# Changes to a nanobody against a Bacteroidota ester cyclase

The target is an ester cyclase from Bacteroidota.

Target sequence: MKKSRCAVLMLTACMFINSCSSYKQEIDLDANRDVVRHYHRIWTDGKIAELDKILAFDFVCHFINGIEWKGIEGAKYSISSHRKIFPDWNEEIVDMVSEGDKVVTRYKSTGTHQGAFEGLDSTGIKVTIYETSIYRIADGKIAEQWGFPDALSLKNQLSGKK

Starting nanobody, numbered sequentially along the chain: QVQLVESGGGLVQAEGSLRLSCLVSGDIGGIFIMGWYRQAPGKQREFVARINYADKPEYADSVRGRFTISKDNSKKTLYLQMGSLQPEDTAVYYCRLQFWFDYWGQGTQVTVSS

Predicted complex (target, then binder):
Amino acid sequence: MKKSRCAVLMLTACMFINSCSSYKQEIDLDANRDVVRHYHRIWTDGKIAELDKILAFDFVCHFINGIEWKGIEGAKYSISSHRKIFPDWNEEIVDMVSEGDKVVTRYKSTGTHQGAFEGLDSTGIKVTIYETSIYRIADGKIAEQWGFPDALSLKNQLSGKK
Amino acid sequence: QVQLVESGGGLVQAEGSLRLSCLVSGDIGGIFIMGWYRQAPGKQREFVARINYADKPEYADSVRGRFTISKDNSKKTLYLQMGSLQPEDTAVYYCRLQFWFDYWGQGTQVTVSS
Repeated sequence: MKKSRCAVLMLTACMFINSCSSYKQEIDLDANRDVVRHYHRIWTDGKIAELDKILAFDFVCHFINGIEWKGIEGAKYSISSHRKIFPDWNEEIVDMVSEGDKVVTRYKSTGTHQGAFEGLDSTGIKVTIYETSIYRIADGKIAEQWGFPDALSLKNQLSGKK
Repeated sequence: QVQLVESGGGLVQAEGSLRLSCLVSGDIGGIFIMGWYRQAPGKQREFVARINYADKPEYADSVRGRFTISKDNSKKTLYLQMGSLQPEDTAVYYCRLQFWFDYWGQGTQVTVSS
């Protein structure tokens, strides 16, 4: 084919494929894991301006109960509002798996309930839950997230049930 | 505990209007969605309208242009203004609040006579 100079070189030089490897650009799993680690740190430290560097402009988070956050501004609002309820929110990644354009985290989330939440005023109760998120990475940025919190455990802890 | 209390249902003639209200007990905090669903006898509960955390409304195709959802945060109240009502709009209307937990009201009857 007329536009296949790279393909012809790959056929004639398949033992030395560096010259035509731009199509074969390796997915950088370490970079994908690092951007996801950065995202979790932002939930912990509240430095939401850094989201501009790590989220795609068309980012979407799919949360439970049909809730979605769209765009970088949706993510900033979500984190800011959550940290008003739990100012000491902390996310510790305890497992991470990456393959292709996906990263999966299982993480321990902790915080002290200090703002209005689900019909409760500040209780001072310290909560601990485990969550899972699946991330899709595109062009080195998080483009999509599916979040799966242990909402039943959170509800039980805040209501005084064990 | 979050409780949702609907009011404003009733009997209305076709082409008439009603305004439903849903009072929310307590402060929810954070990101949430509030909306209206309806269920006619013998039918599945169906989506009518919702409003998200950014005050962006969404409507079912069957009510777009006739119904308007809004909220007043100071009164902790969700509204559904229903205009150009048709007999097909006859149903029990339920208020729903979605955040980490899912809450439903008891419903209010809307009956549209021809």

All structures and binding outcomes here are computed predictions, not measurements.

## Gly30 to Arg and Ile33 to Leu

In the binder's CDR1, Gly30 grazes target Ser81 and Ile85, and Ile33 rests against target Ile67. Changing both is predicted to diminish binding, so the starting sequence remains the working design. Arg30 hydrogen-bonds to target Tyr77 and Leu33 still meets Ile67, but binder Ile31 leaves target Ser78 and binder Tyr103 loses its hydrogen bond to target Glu118. Either change may have unsettled the fit.

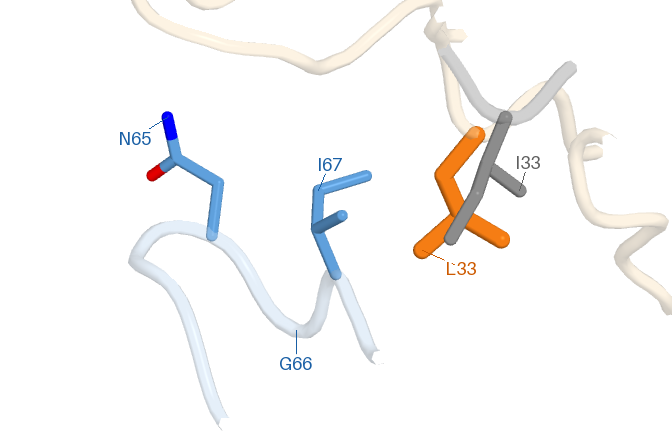
Ile33 to Leu, with the old side chain in gray, the new one in orange, and target Asn65, Gly66 and Ile67 in blue. Throughout, dashed lines are the polar contacts of just the one model drawn; some don't hold up in repeat predictions, and the text doesn't count them.

## Asp27 to Gln and Trp100 to Asp

CDR1 Asp27 shares a backbone hydrogen bond with target Gly119 and lies near the like-charged Asp121. CDR3 Trp100 nestles among target Phe63, Phe117, Ile129, Pro149, Ala151 and Leu154, its backbone bonding to Asn65 and Glu118. This mutant is predicted to diminish binding sharply and is dropped. It cannot be placed reliably on the target. A likely cause is trading a large ring for a charge in a hydrophobic pocket, though Gln27 may contribute.

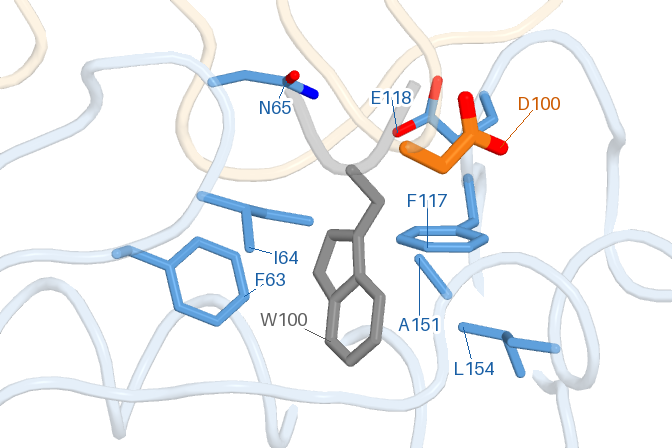
Trp100 to Asp, overlaid on the earlier pose, among target residues including Phe63, Phe117 and Leu154.

## Ile28 to Lys and Phe101 to Trp

CDR1 Ile28 and CDR3 Phe101 both bond through their backbones to target Glu118, and Phe101 also leans on that residue, Ala151 and Lys155. Predicted binding is about the same, and neither change is kept. Lys28 lies along target Gly119, Leu120 and Asp121, while Trp101 meets Phe117, Glu118, Leu154 and Lys155. The new contacts may only offset the lost backbone bonds.

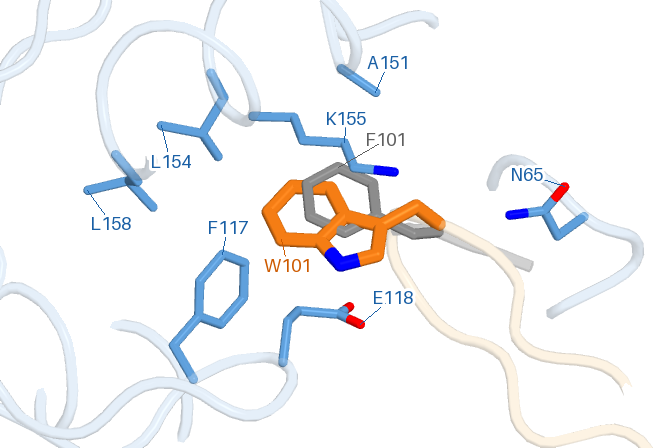
Phe101 to Trp near target Phe117, Glu118, Leu154 and Lys155.

## Ile33 to Gln and Phe99 to Gly

Binder Ile33 touches target Ile67. CDR3 Phe99 sits against target Phe117 and Glu118, with a backbone hydrogen bond to Asn65. Together the changes are predicted to boost binding, and the mutant becomes the working design. Gln33 keeps the Ile67 contact, Gly99 keeps only the backbone bond, and binder Tyr53 in CDR2 now reaches target Glu68 and Gly74. Removing the ring may let the loops settle better, although Gln33 could share the credit.

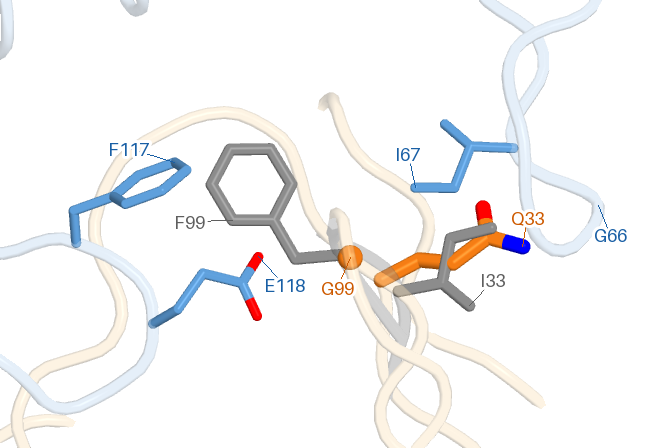
Phe99 to Gly and Ile33 to Gln with target Gly66, Ile67, Phe117 and Glu118.

## Asp27 to Val and Trp100 to Leu

Binder Asp27 still bonds to target Gly119 near Asp121, and Trp100 fills the hydrophobic pocket. The pair leaves predicted binding essentially level, so the working design stands. Leu100 retains target Phe117, Ala151 and Leu154 but misses Phe63, Ile129 and Pro149. Val27 keeps the backbone bond, removes the like-charge pairing and touches target Ala116, Leu120 and Asp121. A gain at position 27 may be masking a loss at 100.

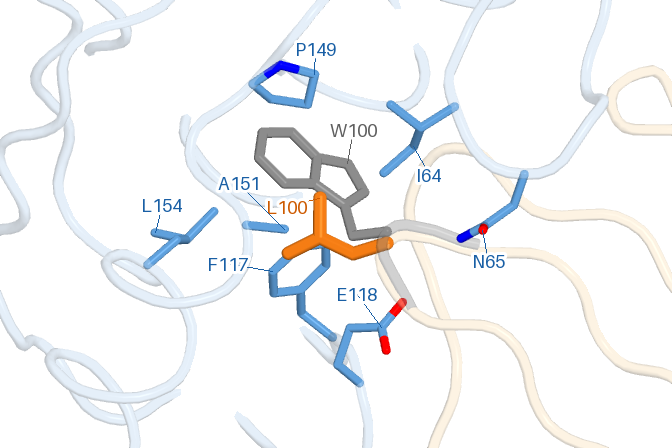
Trp100 to Leu beside target Phe117, Pro149, Ala151 and Leu154.

## Gln98 to Leu

CDR3 Gln98 hydrogen-bonds to the backbone of target Asn65 and touches Ile67. Leucine here is predicted to diminish binding and is set aside. It contacts both residues, but its side chain cannot form the hydrogen bond, which probably explains the loss.

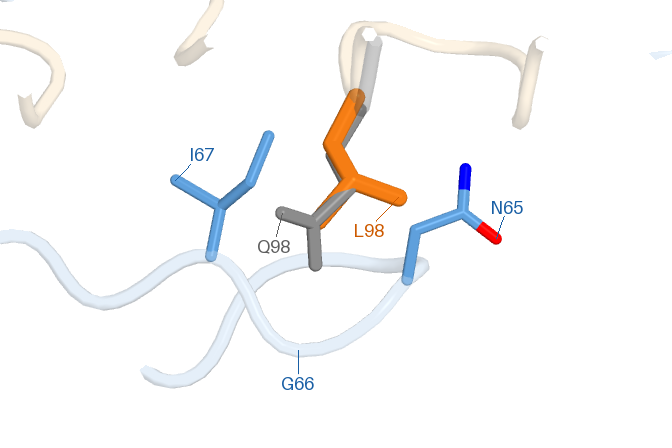
Gln98 to Leu next to target Asn65, Gly66 and Ile67.

## Gly29 to Ala

CDR1 Gly29 only skims target Ile85 and Ala116. Computed binding hardly moves with alanine, and glycine stays. Ala29 rests on Ala116, suggesting that a methyl group fits here but adds little.

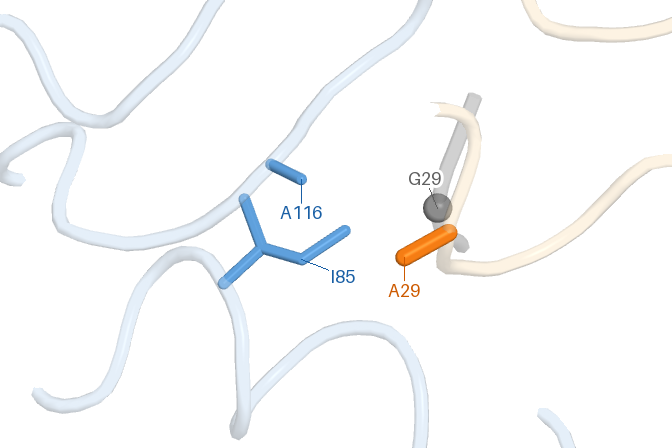
Gly29 to Ala with target Ile85 and Ala116.

## Ile31 to Val and Phe32 to Tyr

CDR1 Ile31 lies against target Trp69 and the helix residues Tyr77, Ser78 and Ser81, while its neighbor Phe32 just brushes target Ile67. The prediction is a boost in binding, and both changes enter the working design. Val31 holds the same patch apart from Ser81, and Tyr32 has no consistent partner on the target. These contacts do not explain the gain or show which change supplies it.

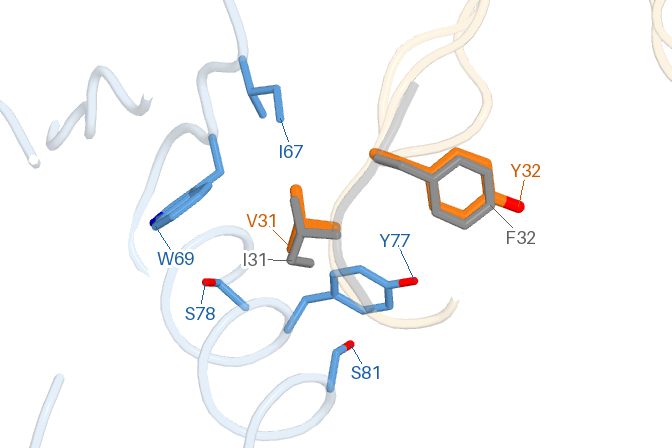
Ile31 to Val and Phe32 to Tyr with target Ile67, Trp69, Tyr77, Ser78 and Ser81.

## Asp102 to Phe

CDR3 Asp102 sits against target Asn65. Predicted binding diminishes with phenylalanine, so aspartate is retained. Phe102 still meets Asn65, while target Glu118 gains contacts with binder Phe101 and Tyr103 and loses its packing with Trp100. A bulky nonpolar ring may be a poor match for this polar spot.

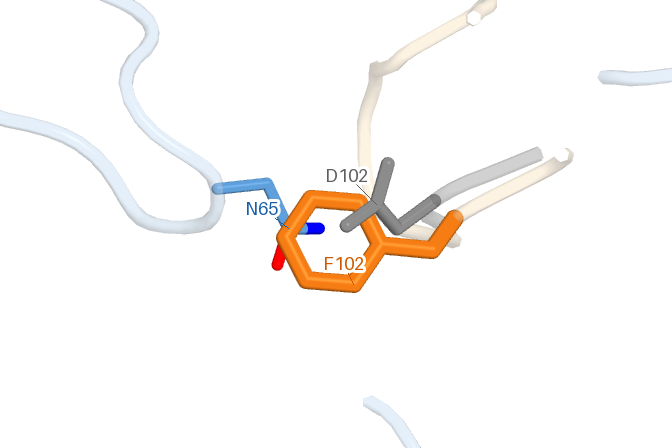
Asp102 to Phe beside target Asn65.

## Trp100 to Ile

Binder Trp100 spans the hydrophobic pocket and at this stage also touches target His82. This single change is predicted to diminish binding and is not kept. Ile100 retains target Phe63, Phe117, Glu118 and Ala151, but loses His82, Ile129, Pro149, Leu154 and the backbone bond to Asn65. The pocket appears to reward size as well as hydrophobicity, consistent with Val27 having compensated for leucine earlier.

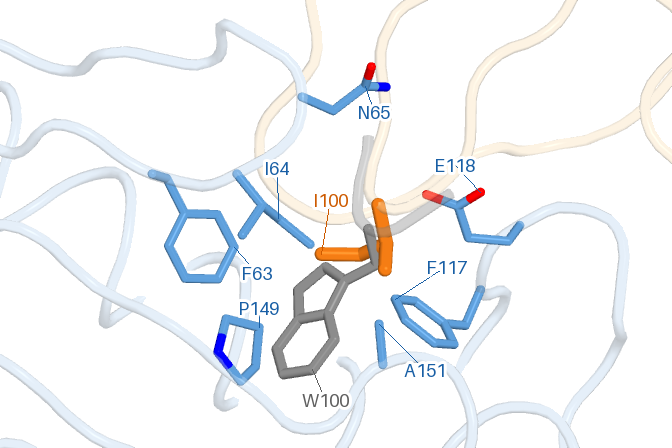
Trp100 to Ile among target Phe63, Phe117, Pro149 and Ala151.

## Ile28 to Trp and Tyr103 to Ala

Ile28, through its backbone, and CDR3 Tyr103 both hydrogen-bond to target Glu118. No real difference in binding is predicted, and the working design carries on. Neither new residue holds a lasting target contact, and binder Val31 leaves target Trp69, Tyr77 and Ser78. Binder Gly29 picks up a backbone bond to Glu118, so a rearranged CDR1 may make up for the losses.

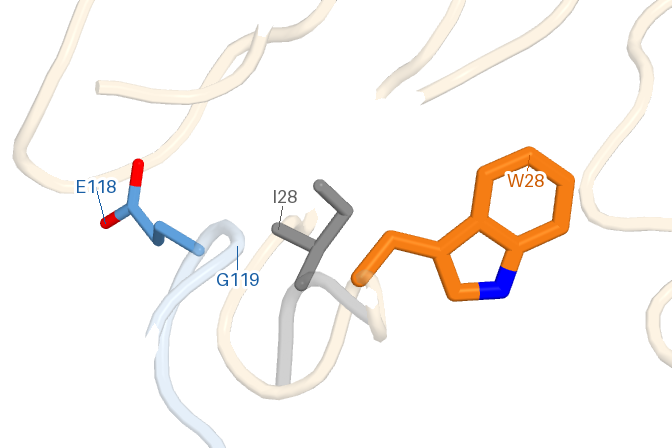
Ile28 to Trp near target Glu118 and Gly119.

## Lys56 to Asp

CDR2 Lys56 makes no persistent contact with the target. Reversing its charge is predicted to boost binding, and Asp56 joins the working design. It too stays clear of the target. Elsewhere, binder Val31 gains target Ile67, Gln98 settles against Asn65, and Trp100 gains Ile64 while losing His82 and its bond to Asn65. The effect may be electrostatic or act through loop shape, but no direct contact explains it.

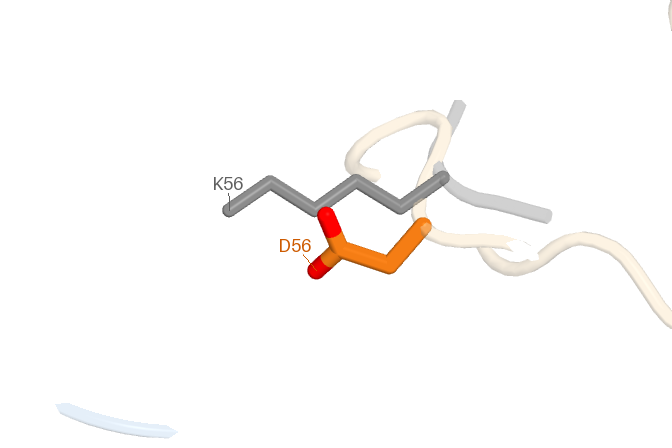
Lys56 to Asp, with no target residue close enough to draw.

## Val31 to Thr and Trp100 to Lys

Binder Val31 covers target Ile67, Trp69, Tyr77 and Ser78, and Trp100 occupies the pocket. Binding is predicted to diminish greatly, and the mutant is discarded. Thr31 keeps Trp69 and hydrogen-bonds to Ser78. Lys100 retains only target Phe117, Leu154 and the backbone bond to Glu118. As with aspartate, a charge in the nonpolar pocket is the likeliest cause, though it is again not tested alone.

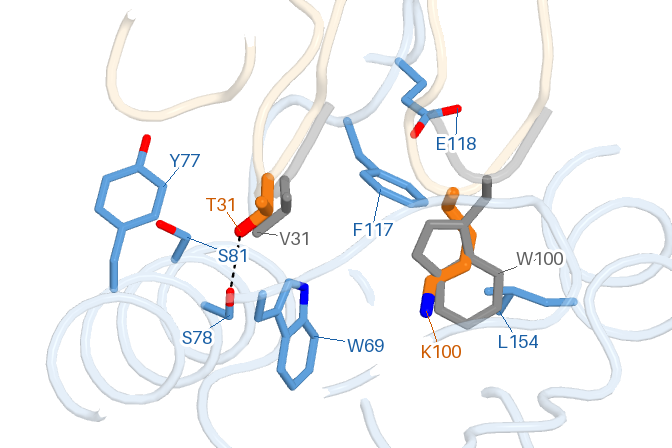
Trp100 to Lys and Val31 to Thr with target Trp69, Ser78, Phe117 and Leu154.

## Asp102 to Asn

Binder Asp102 now has only a glancing contact with target Asn65. The change is predicted to be roughly neutral for binding and is not adopted. Asn102 touches Asn65 just as lightly. Taken with the phenylalanine mutant, this suggests that small size or polarity matters more here than charge.

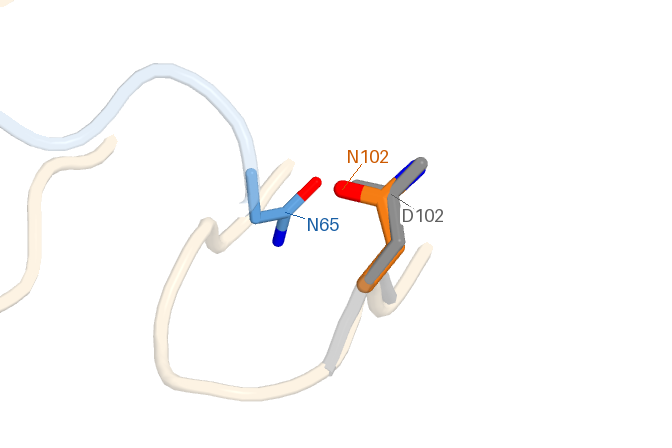
Asp102 to Asn beside target Asn65.

## Gly99 to Leu

Binder Gly99 meets the target through a backbone hydrogen bond to Asn65. Adding a leucine side chain is predicted to diminish binding, so glycine remains. Leu99 keeps the bond and touches target Glu118, but binder Val2 and Ile28 lose their hold on that residue, and Tyr53 loses a hydrogen bond to target Lys70. Bulk here seems to displace other contacts, in line with the gain when Phe99 was replaced.

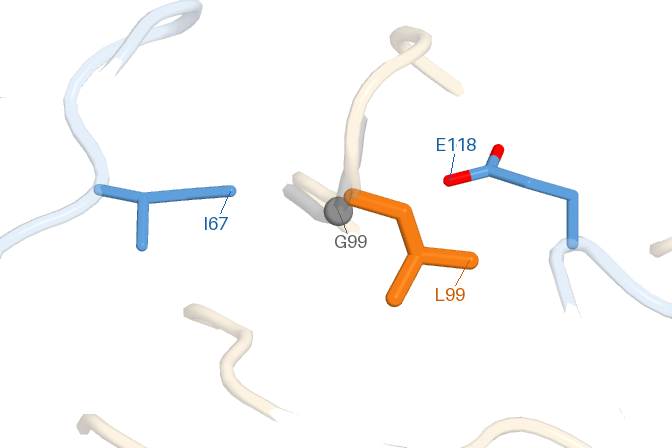
Gly99 to Leu with target Ile67 and Glu118.

## Arg96 to Ile and Tyr103 to Phe

In CDR3, Arg96 grazes target Asn65 and Tyr103 hydrogen-bonds to target Glu118. Diminished binding is predicted for the pair, and both changes are dropped. Ile96 has no stable target contact, Phe103 touches Glu118 without the bond, and binder Gln98 loses its bond to Asn65. That last loss may matter most, since it also occurs with Leu98, whereas the Ala103 mutant holds level without the tyrosine.

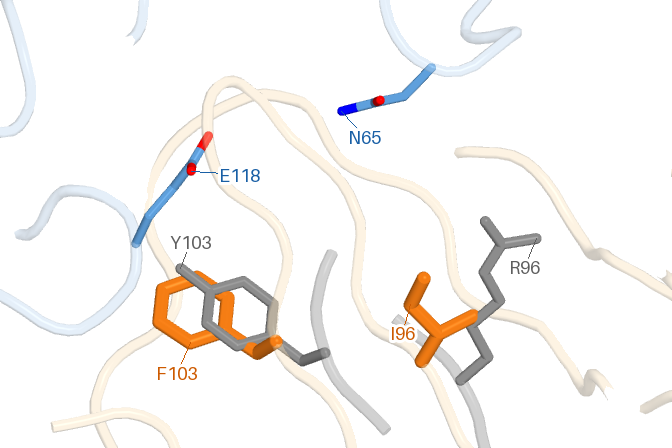
Tyr103 to Phe and Arg96 to Ile with target Asn65 and Glu118.

## The final design

The best design carries Ile31 to Val, Phe32 to Tyr, Ile33 to Gln, Lys56 to Asp and Phe99 to Gly. Together they are predicted to boost binding greatly over the start, and the interface is modelled with confidence.

Final sequence: QVQLVESGGGLVQAEGSLRLSCLVSGDIGGVYQMGWYRQAPGKQREFVARINYADDPEYADSVRGRFTISKDNSKKTLYLQMGSLQPEDTAVYYCRLQGWFDYWGQGTQVTVSS

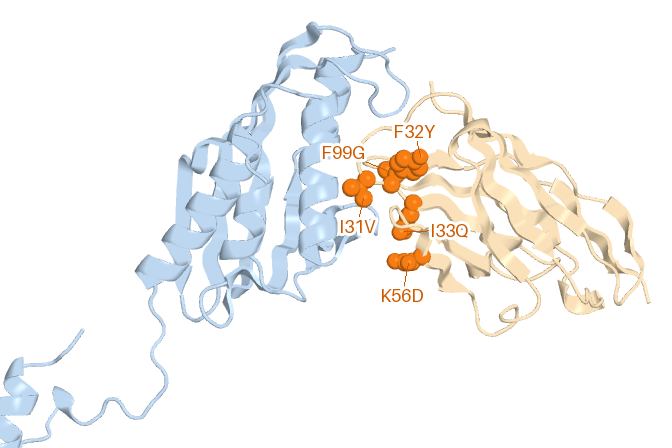
The final complex, with the target in pale blue, the binder in pale orange and the changed side chains as orange spheres.

## What this target wants from a binder

The predictions favor a large hydrophobic side chain at binder position 100, where tryptophan fills the pocket formed by target Phe63, Ile64, Phe117, Ile129, Pro149, Ala151 and Leu154. Beside it, they favor glycine at 99, a hydrogen-bonding glutamine at 98 for the backbone of target Asn65, and a small polar residue at 102. An aromatic ring at 101 lies against target Glu118 and Lys155.

A second patch, around target Trp69 and Tyr77, is covered by the compact nonpolar Val31 and aromatic Tyr53. The backbones of binder residues 27 and 28 hold target Gly119 and Glu118, and their side chains appear more forgiving. Asp56 is favored without direct contact, while Val31, Tyr32 and Gln33 are supported only as parts of paired changes.

The predictions argue against bulk at 99, a large nonpolar ring at 102, losing the Gln98 hydrogen bond, and shrinking residue 100 on its own. Above all they warn against a charge at 100, which both of the most damaging mutants share.